# Mutating a nanobody against a Thermoplasma PRC-barrel protein

The target was a PRC-barrel domain-containing protein from the archaeon Thermoplasma, and the sequence used may represent just one domain. The binding site spanned several strands, their neighbouring loops and a short helical stretch. The binder was a 122-residue nanobody.

Target sequence: MMDFYSRLIEKPVMSSSGEIIGHVKNFSIDEKWNIVTMIASPASKKYENLPTDDDGNFLIPMANVNVGKDAIVVMNIESIKRSVKQDQGIDPQWFHQ

Starting nanobody: QVQLVESGGGLVQAGASLRLSCAASGSDDALNNSIMGWYRQAPGKQRELVAAIFYVFGITNYADSVKGRFTISRDRAKNMVYLQMNSLKPEDTAVYYCNFRHINPARGEESWGQGTQVTVSS

This is the structural model for those sequences.
């Protein structure tokens, strides 16, 4: 039996061209409860230039995210740049069911 | 634009339960890309966040004052969000508002319901 969090983690994250980027792991929010970043476990080394957390998970701005019927699609992935300081201080783990 | 209608408020005694409902009118795309939530406002106080849910995933968060007593949930087939309020206290007396926000901040979409009164007598 899978727990609820395992089912959420399994949802695929894909590029707009249909390539698998990874799988949803969690989301971070700001102090006003806006979701700001999707945290995704990597499924391919092709996207190593994306911003990552300390565990190597991709940090994808929610402005680039669209939740589709069967997958989460990352739009304009080429515009996402690694930022040394932009994502510091984000705590991705406080969401729960 | 997503429209929201709350229901389920009323007058109850302390210790009772109520279930609030929020009916959302909007496309599946809009709701699946949303955070929905409940806020409350007591007379003379600022509106405060009570509970929120990432609609598509069912991931929730709560204000400390209601943790363990209130549960937010949703029914995606019916476009409904619920707030189950157990062990109600007089301090929970407020107008309760349903809120919708799109997850993409560039879209900037936000909607509020007109509110439903909850009154808890001692």
């Amino acid at each position: 039996m899978m727990d609820f969090y395992s089912r959420l983690i399994e949802k695929p994250v894909m590029s707009s061209s249909g390539e698998i980027i990874g799988h949803v792991k969690n989301f971070s929010i700001d102090e006003k409860w806006n979701i700001v970043t999707m945290i995704a476990s990597p499924a391919s080394k092709k996207y190593e230039n994306l911003p990552t957390d300390d565990d190597g998970n991709f940090l994808i701005p929610m402005a680039n995210v669209n939740v589709g019927k069967d997958a989460i699609v990352v739009m304009n992935i080429e515009s996402i740049k690694r930022s040394v300081k932009q994502d510091q201080g984000i705590d991705p783990q406080w969401f729960h069911q | 634009q997503v429209q929201l209608v709350e229901s389920g408020g009323g007058l109850v005694q302390a210790g009772a339960s109520l279930r609030l409902s929020c009916a959302a009118s909007g496309s599946d795309d809009a709701l699946n890309n949303s955070i929905m939530g409940w806020y409350r406002q007591a007379p003379g106080k600022q509106r405060e966040l009570v509970a929120a849910i990432f609609y598509v995933f069912g991931i929730t968060n709560y204000a400390d004052s209601v943790k363990g007593r209130f549960t937010i949930s949703r029914d995606r087939a019916k476009n409904m969000v619920y707030l189950q309020m157990n062990s109600l206290k007089p301090e929970d007396t407020a107008v309760y508002y349903c809120n919708f926000r799109h997850i993409n901040p560039a879209r900037g979409e936000e909607s509020w319901g007109q509110g439903t009164q909850v009154t808890v007598s001692s």

Nothing here was measured: the structures were predicted, and the effect of each mutation was inferred from a computed assessment of the interface. Numbering runs sequentially along each chain rather than following an antibody scheme.

In the starting model, the nanobody's CDR1 touched target Ile35 and Val67, CDR2 spread over target Phe27 and Trp33, and CDR3 reached target Asn34, Met62 and Ala63. Each trial mutated the best design so far, called the template.

## Trial 1: Position 35

With threonine in place of the binder's Ile35 in CDR1, predicted affinity improved over the starting design. The isoleucine had rested against the target's own Ile35, which the smaller, more polar threonine only grazed. Binder Phe57 picked up target Ile9 and binder Pro105 picked up target Ala63, while binder Arg101 lost its hydrogen bond to the backbone of target Trp33. Less bulk may have let the neighbouring loops settle. This variant became the template.

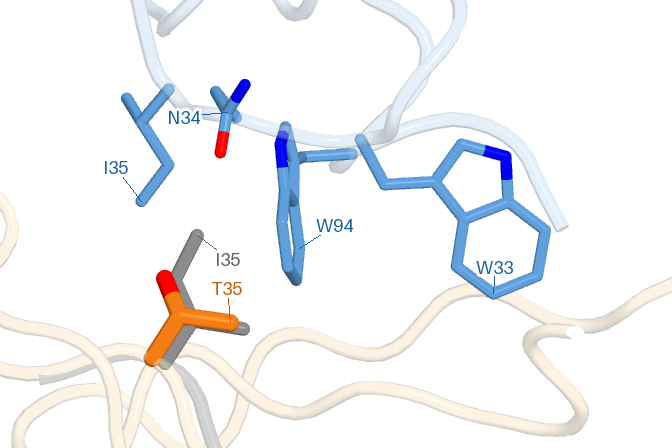
Threonine in place of binder Ile35 near target Trp33, Ile35 and Trp94, with the old side chain gray, the new one orange and target residues blue. Only one of the repeated predictions is pictured each time, with dashes for its possible hydrogen bonds; some don't hold up in repeat predictions, and the text doesn't count them.

## Trial 2: Positions 54 and 101

With tyrosine in place of Phe54 and methionine in place of Arg101, modelled binding strength was far below the template's. No reliable pose emerged. Phe54 in CDR2 had lain against target Phe27 and Ile35, a greasy patch that might resist a hydroxyl. Methionine, meanwhile, could not reproduce the hydrogen bond from Arg101 in CDR3 to target Asn34. Either could have been responsible.

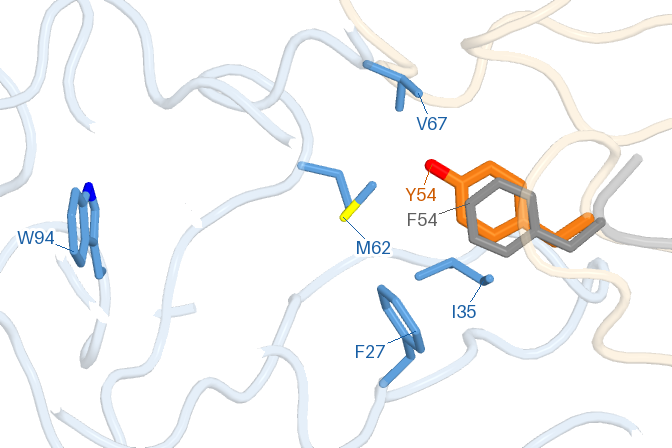
Tyrosine in place of binder Phe54, with target Phe27, Ile35 and Val67.

## Trial 3: Positions 59 and 105

Alanine in place of Ile59, together with phenylalanine in place of Pro105, gave a predicted looser binder than the template. In CDR2, the alanine gave up isoleucine's contact with target Phe95 and merely brushed target Tyr5. In CDR3, the phenylalanine lay against target Asn34 and Val36 instead of Ala63. Removing proline may also have relaxed a useful constraint on the loop.

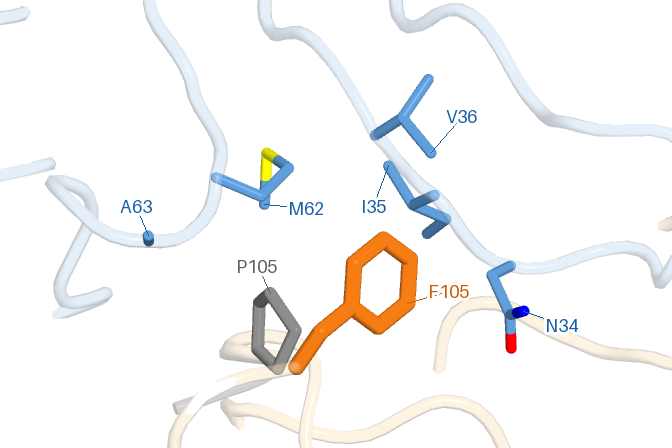
Phenylalanine in place of binder Pro105, with target Asn34, Val36 and Ala63.

## Trial 4: Positions 53 and 60

After histidine went in place of Ile53 and glutamate in place of Thr60, the modelled interface was much less stable. Neither residue at CDR2 position 53 held a steady contact, and position 60 traded a glancing touch on target Trp94 for one on Phe4. The binder shifted, however: its Phe57 left target Ile9, and its Pro105 moved from target Ala63 to Met62. The damage was perhaps indirect, through the shape of CDR2.

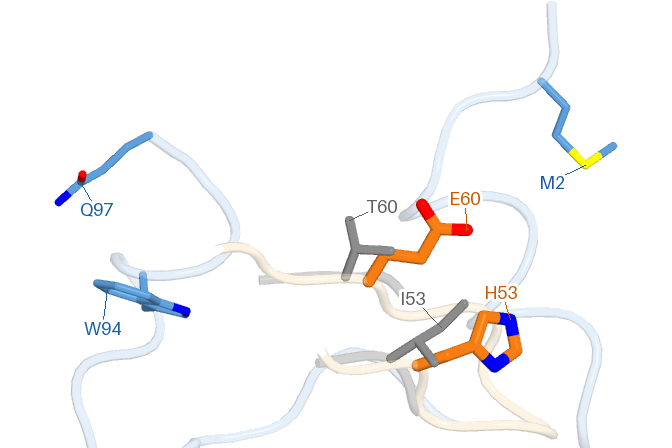
Histidine and glutamate in place of binder Ile53 and Thr60, with target Met2, Trp94 and Gln97.

## Trial 5: Positions 58 and 59

With glutamate in place of Gly58 and alanine in place of Ile59, predicted affinity stayed about level with the template, which was retained. Position 58 made no lasting contact before or after, and the alanine again lost target Phe95. That contact therefore looked dispensable, casting suspicion on the proline mutation in trial 3, although the glutamate could have masked a cost here.

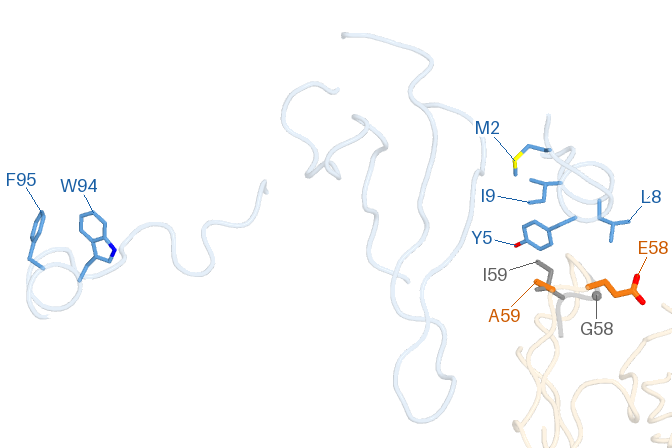
Glutamate and alanine in place of binder Gly58 and Ile59, with target Tyr5, Leu8 and Phe95.

## Trial 6: Positions 59 and 60

Computed binding strength fell with aspartate in place of Ile59 and tryptophan in place of Thr60. The aspartate only skimmed target Phe4, Arg7 and Phe95, and the tryptophan made little of target Phe95 and His96. Binder Phe57 exchanged target Ile9 for Leu8 and a backbone hydrogen bond to Arg7, and binder Thr35 closed on target Ile35. These gains may not have offset placing a charge beside aromatic rings.

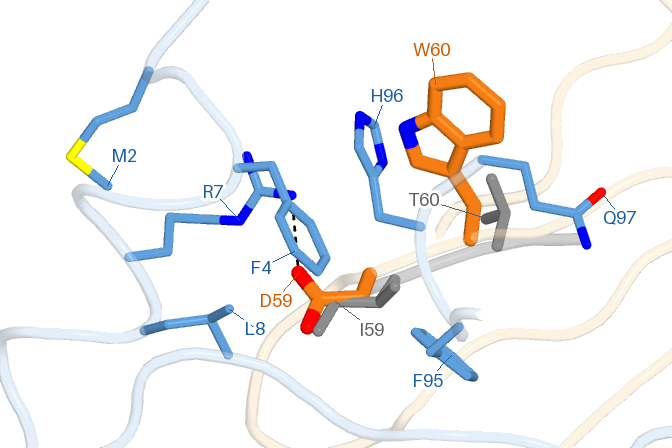
Aspartate and tryptophan in place of binder Ile59 and Thr60, with target Phe4, Arg7, Phe95 and His96.

## Trial 7: Positions 33 and 35

Glutamine in place of Asn33, combined with isoleucine in place of Thr35, produced a far looser binder in the prediction. The complex had no dependable pose. Asn33 in CDR1 had lain against target Val67 and hydrogen-bonded to its backbone, a geometry that an extra methylene could spoil. The isoleucine also undid the mutation from trial 1, so glutamine could not take all the blame.

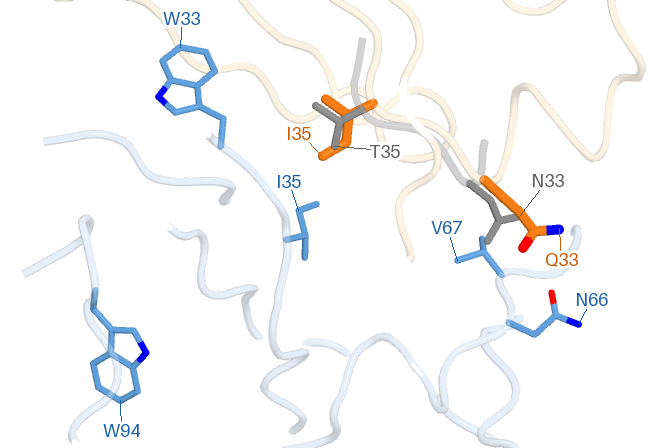
Glutamine and isoleucine in place of binder Asn33 and Thr35, with target Ile35, Asn66 and Val67.

## Trial 8: Position 61

The predicted interface was less stable with alanine in place of Asn61. This CDR2 residue had rested on target Trp33. Alanine kept that contact and added target Trp94, while binder Phe57 lost target Ile9. The local contacts did not explain the decline, though the amide may have helped to shape the loop.

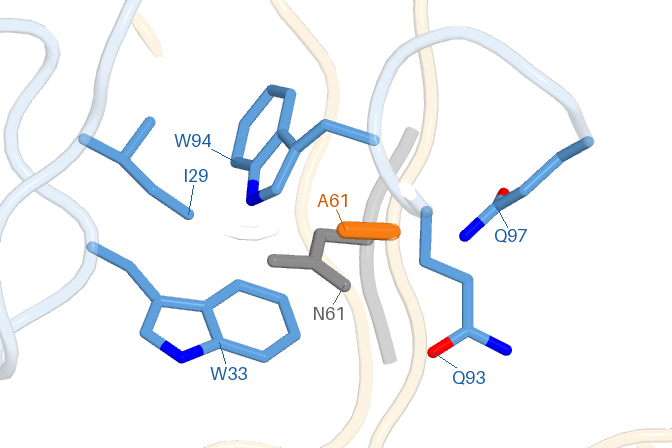
Alanine in place of binder Asn61, with target Trp33 and Trp94.

## Trial 9: Positions 103 and 104

With alanine in place of Ile103 and valine in place of Asn104, predicted affinity dropped sharply. The binder could no longer be placed with confidence. In the template's CDR3, Ile103 had covered target Met62, and Asn104 had touched target Ala63 and hydrogen-bonded to its backbone. The pair plausibly removed hydrophobic cover and a polar anchor at once.

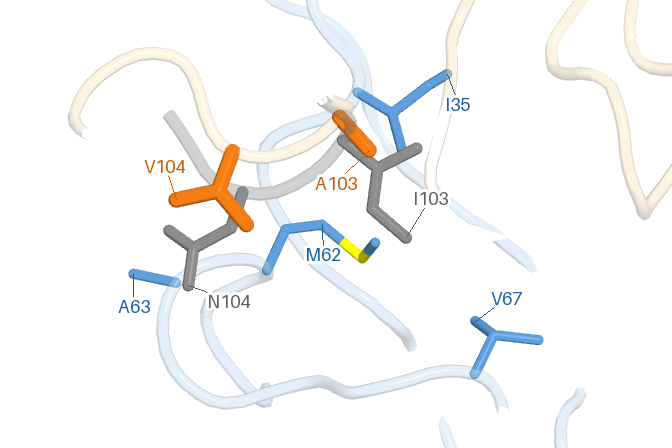
Alanine and valine in place of binder Ile103 and Asn104, with target Met62 and Ala63.

## Trial 10: Positions 52 and 104

Modelled binding strength was far lower with asparagine in place of Ala52 and histidine in place of Asn104. The asparagine stayed against target Trp33 and added a hydrogen bond to its backbone. The histidine still touched target Ala63 but bonded to the backbone of Met62 and Val65 instead. The pose shifted, with binder Phe57 moving from target Ile9 to Leu8 and binder Pro105 leaving target Ala63. The new bonds may have come at the price of a poorer overall fit.

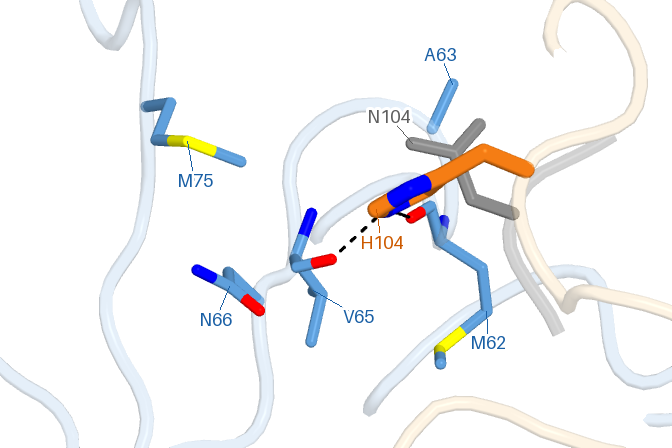
Histidine in place of binder Asn104, with target Met62, Ala63 and Val65.

## Trial 11: Position 52

Serine in place of Ala52 made a predicted looser binder than the template. Both side chains sat against target Trp33, so no lost contact accounted for it. Together with the asparagine result, this suggested that the spot beside the indole ring suited a small, nonpolar residue.

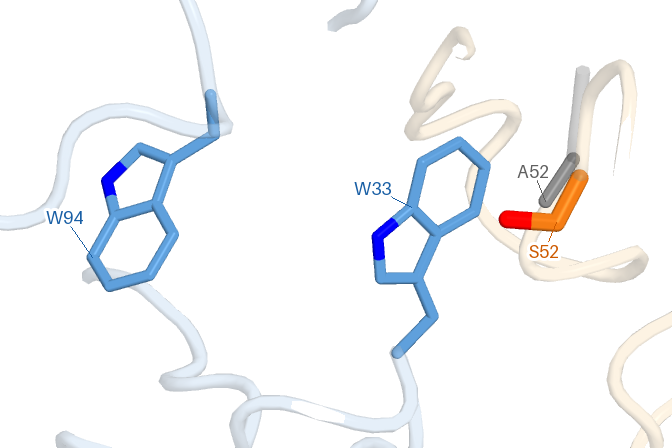
Serine in place of binder Ala52, with target Trp33 and Trp94.

## Trial 12: Positions 35 and 105

After isoleucine went in place of both Thr35 and Pro105, the computed interface was less stable. Position 35 regained firm contact with target Ile35, and binder Arg101 recovered its bond to the backbone of target Trp33, as in the starting design. Position 105 left target Ala63 for Asn34, much as phenylalanine had. The restored contacts brought no net benefit.

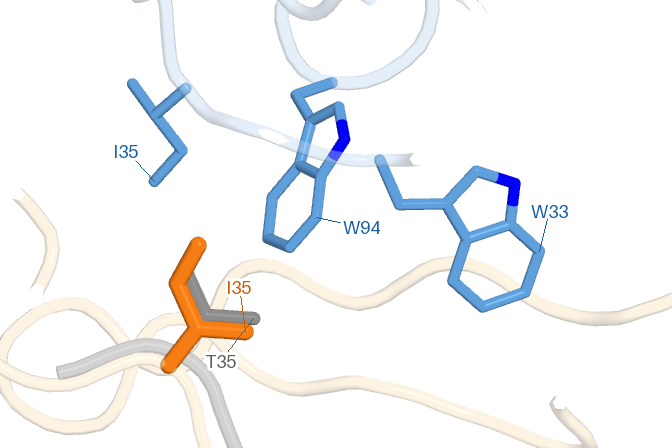
Isoleucine in place of binder Thr35, with target Trp33, Ile35 and Trp94.

## Trial 13: Positions 30 and 35

With isoleucine in place of both Ala30 and Thr35, predicted affinity diminished. CDR1 position 30 had no steady contact either way. Position 35 again pressed on target Ile35, and binder Pro105 lost target Ala63. This mirrored trial 1, supporting the idea that bulk at position 35 interfered with seating elsewhere.

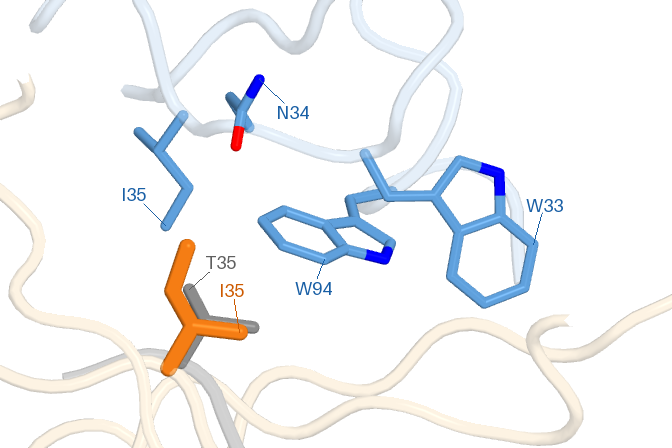
Isoleucine in place of binder Thr35, with target Trp33, Asn34 and Ile35.

## Trial 14: Positions 57 and 103

Predicted binding strength was far lower with methionine in place of Phe57 and aspartate in place of Ile103. The methionine kept target Phe27 and Ile72 and swapped Ile9 for Leu8 and Lys11, while binder Asn33 gained a hydrogen bond to target Asn66. The aspartate hardly reached target Met62 and Ile35. A carboxylate was probably ill suited to those hydrophobic neighbours, though losing the aromatic ring may also have mattered.

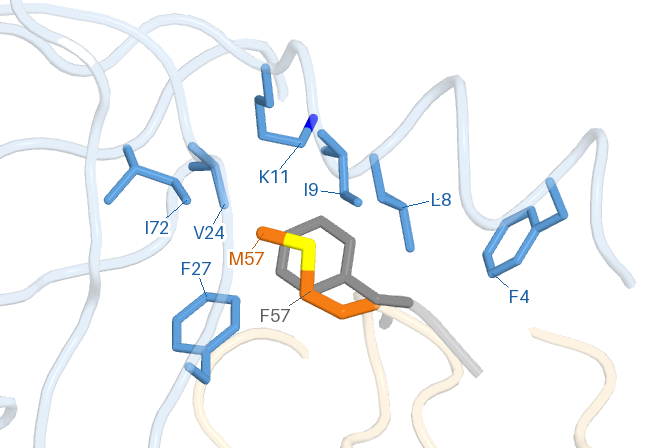
Methionine in place of binder Phe57, with target Leu8, Ile9, Lys11, Phe27 and Ile72.

## Trial 15: Positions 33 and 57

Proline in place of Asn33, with histidine in place of Phe57, yielded a much looser binder by prediction. No trustworthy pose was found. Proline lacked the amide that had bonded to the backbone of target Val67, and histidine offered a more polar ring where phenylalanine had met target Ile9, Phe27 and Ile72. Their effects could not be separated.

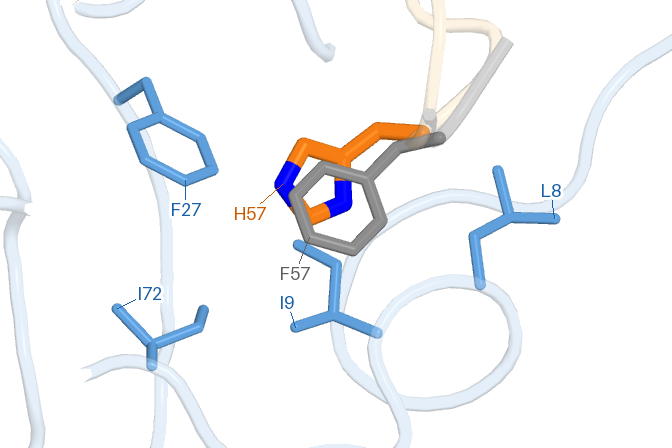
Histidine in place of binder Phe57, overlaid on the template's pose, with target Ile9, Phe27 and Ile72.

## Trial 16: Positions 60 and 103

The modelled interface was more stable with valine in place of both Thr60 and Ile103. Val60 still only grazed target Trp94, and Val103 kept target Met62. Binder Pro105 now reached Met62 too, while binder Phe57 lost target Ile9, a contact that was apparently not essential. Slightly less bulk at position 103 may have let CDR3 sit closer, but neither mutation was tested alone. Both went into the new template.

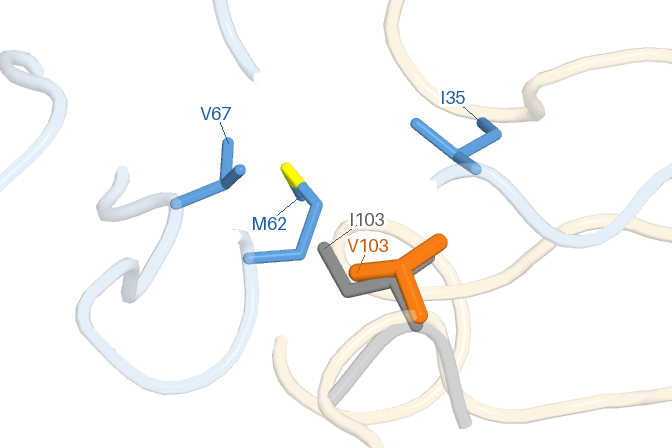
Valine in place of binder Ile103, with target Ile35, Met62 and Val67.

## Trial 17: Positions 56 and 104

With tyrosine in place of Val56 and arginine in place of Asn104, predicted affinity rose above the template's. The tyrosine in CDR2 kept target Val67 and extended to Lys11. The arginine gave up the bond to the backbone of target Ala63, but lay along Ala63 and Met75 and hydrogen-bonded to Asn66 and the backbone of Val65. Binder Phe57 gained target Val24, and binder Pro105 left target Met62. Both longer side chains plausibly widened the interface, and the pair was carried forward.

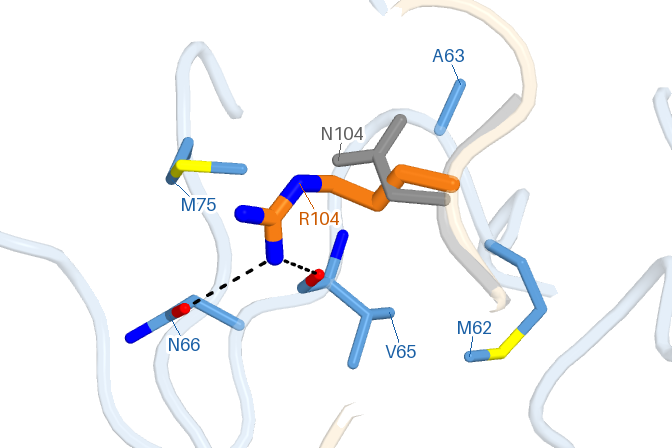
Arginine in place of binder Asn104, with target Ala63, Val65, Asn66 and Met75.

## Trial 18: Positions 33 and 105

Computed binding strength fell steeply with tyrosine in place of Asn33 and serine in place of Pro105. The pose became uncertain. Tyrosine was probably too large to reproduce asparagine's bond to the backbone of target Val67, and serine removed the rigid ring that had rested on target Ala63.

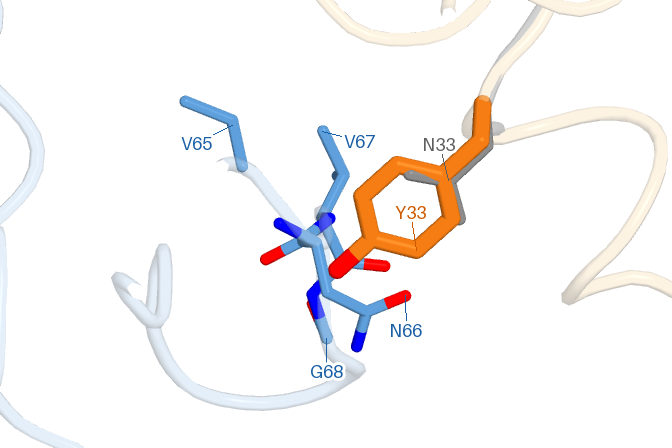
Tyrosine in place of binder Asn33, overlaid on the template's pose, with target Asn66, Val67 and Gly68.

## Trial 19: Position 53

Phenylalanine in place of Ile53 gave a predicted looser binder than the template. The ring reached target Phe4, where isoleucine had made no steady contact, and binder Thr35 closed on target Ile35. Binder Arg101, however, traded its hydrogen bond to target Asn34 for one to the backbone of Lys32. The new aromatic contact may have unsettled a better arrangement.

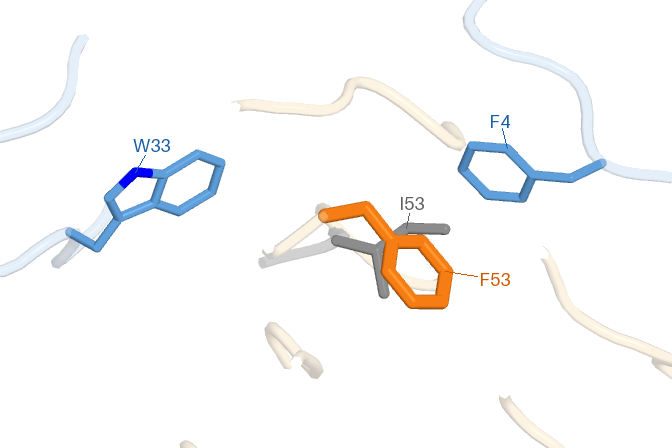
Phenylalanine in place of binder Ile53, with target Phe4 and Trp33.

## What the predictions favored

The best design came from trial 17 and carried Thr35, Tyr56, Val60, Val103 and Arg104. Its interface was confidently modelled, and its predicted binding was far better than the starting nanobody's.

Final nanobody: QVQLVESGGGLVQAGASLRLSCAASGSDDALNNSTMGWYRQAPGKQRELVAAIFYYFGIVNYADSVKGRFTISRDRAKNMVYLQMNSLKPEDTAVYYCNFRHVRPARGEESWGQGTQVTVSS

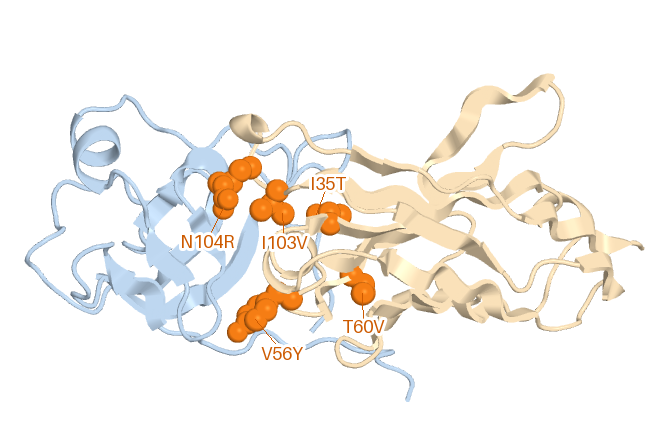
The final complex, with the target pale blue, the binder pale orange and side chains that differ from the start as orange spheres.

The predictions favored a hydrophobic CDR2 surface. Binder Phe54, Phe57 and Ile59 converged on target Phe27, although Ile59 appeared the most forgiving, and Tyr56 bridged target Lys11 and Val67. Target Trp33 was met by framework Leu49, Asn61 and a small, nonpolar Ala52. In CDR3, a compact hydrophobic residue at 103 suited target Met62, and Pro105 suited target Ala63.

Around this, the models favored well-placed hydrogen bonds: binder Asn33 to the backbone of target Val67, Arg101 to target Asn34, and a long Arg104 to target Val65 and Asn66. Position 35 did better with threonine than with isoleucine.

The predictions argued against polar residues at 52, alanine at 61 and phenylalanine at 53. Replacing Asn33, Phe54, Phe57, Arg101 or Pro105, or putting aspartate at 59 or 103, also fared poorly, though only ever in paired mutations. Added contacts did not by themselves mean better predicted binding, particularly when the rest of the nanobody moved to accommodate them.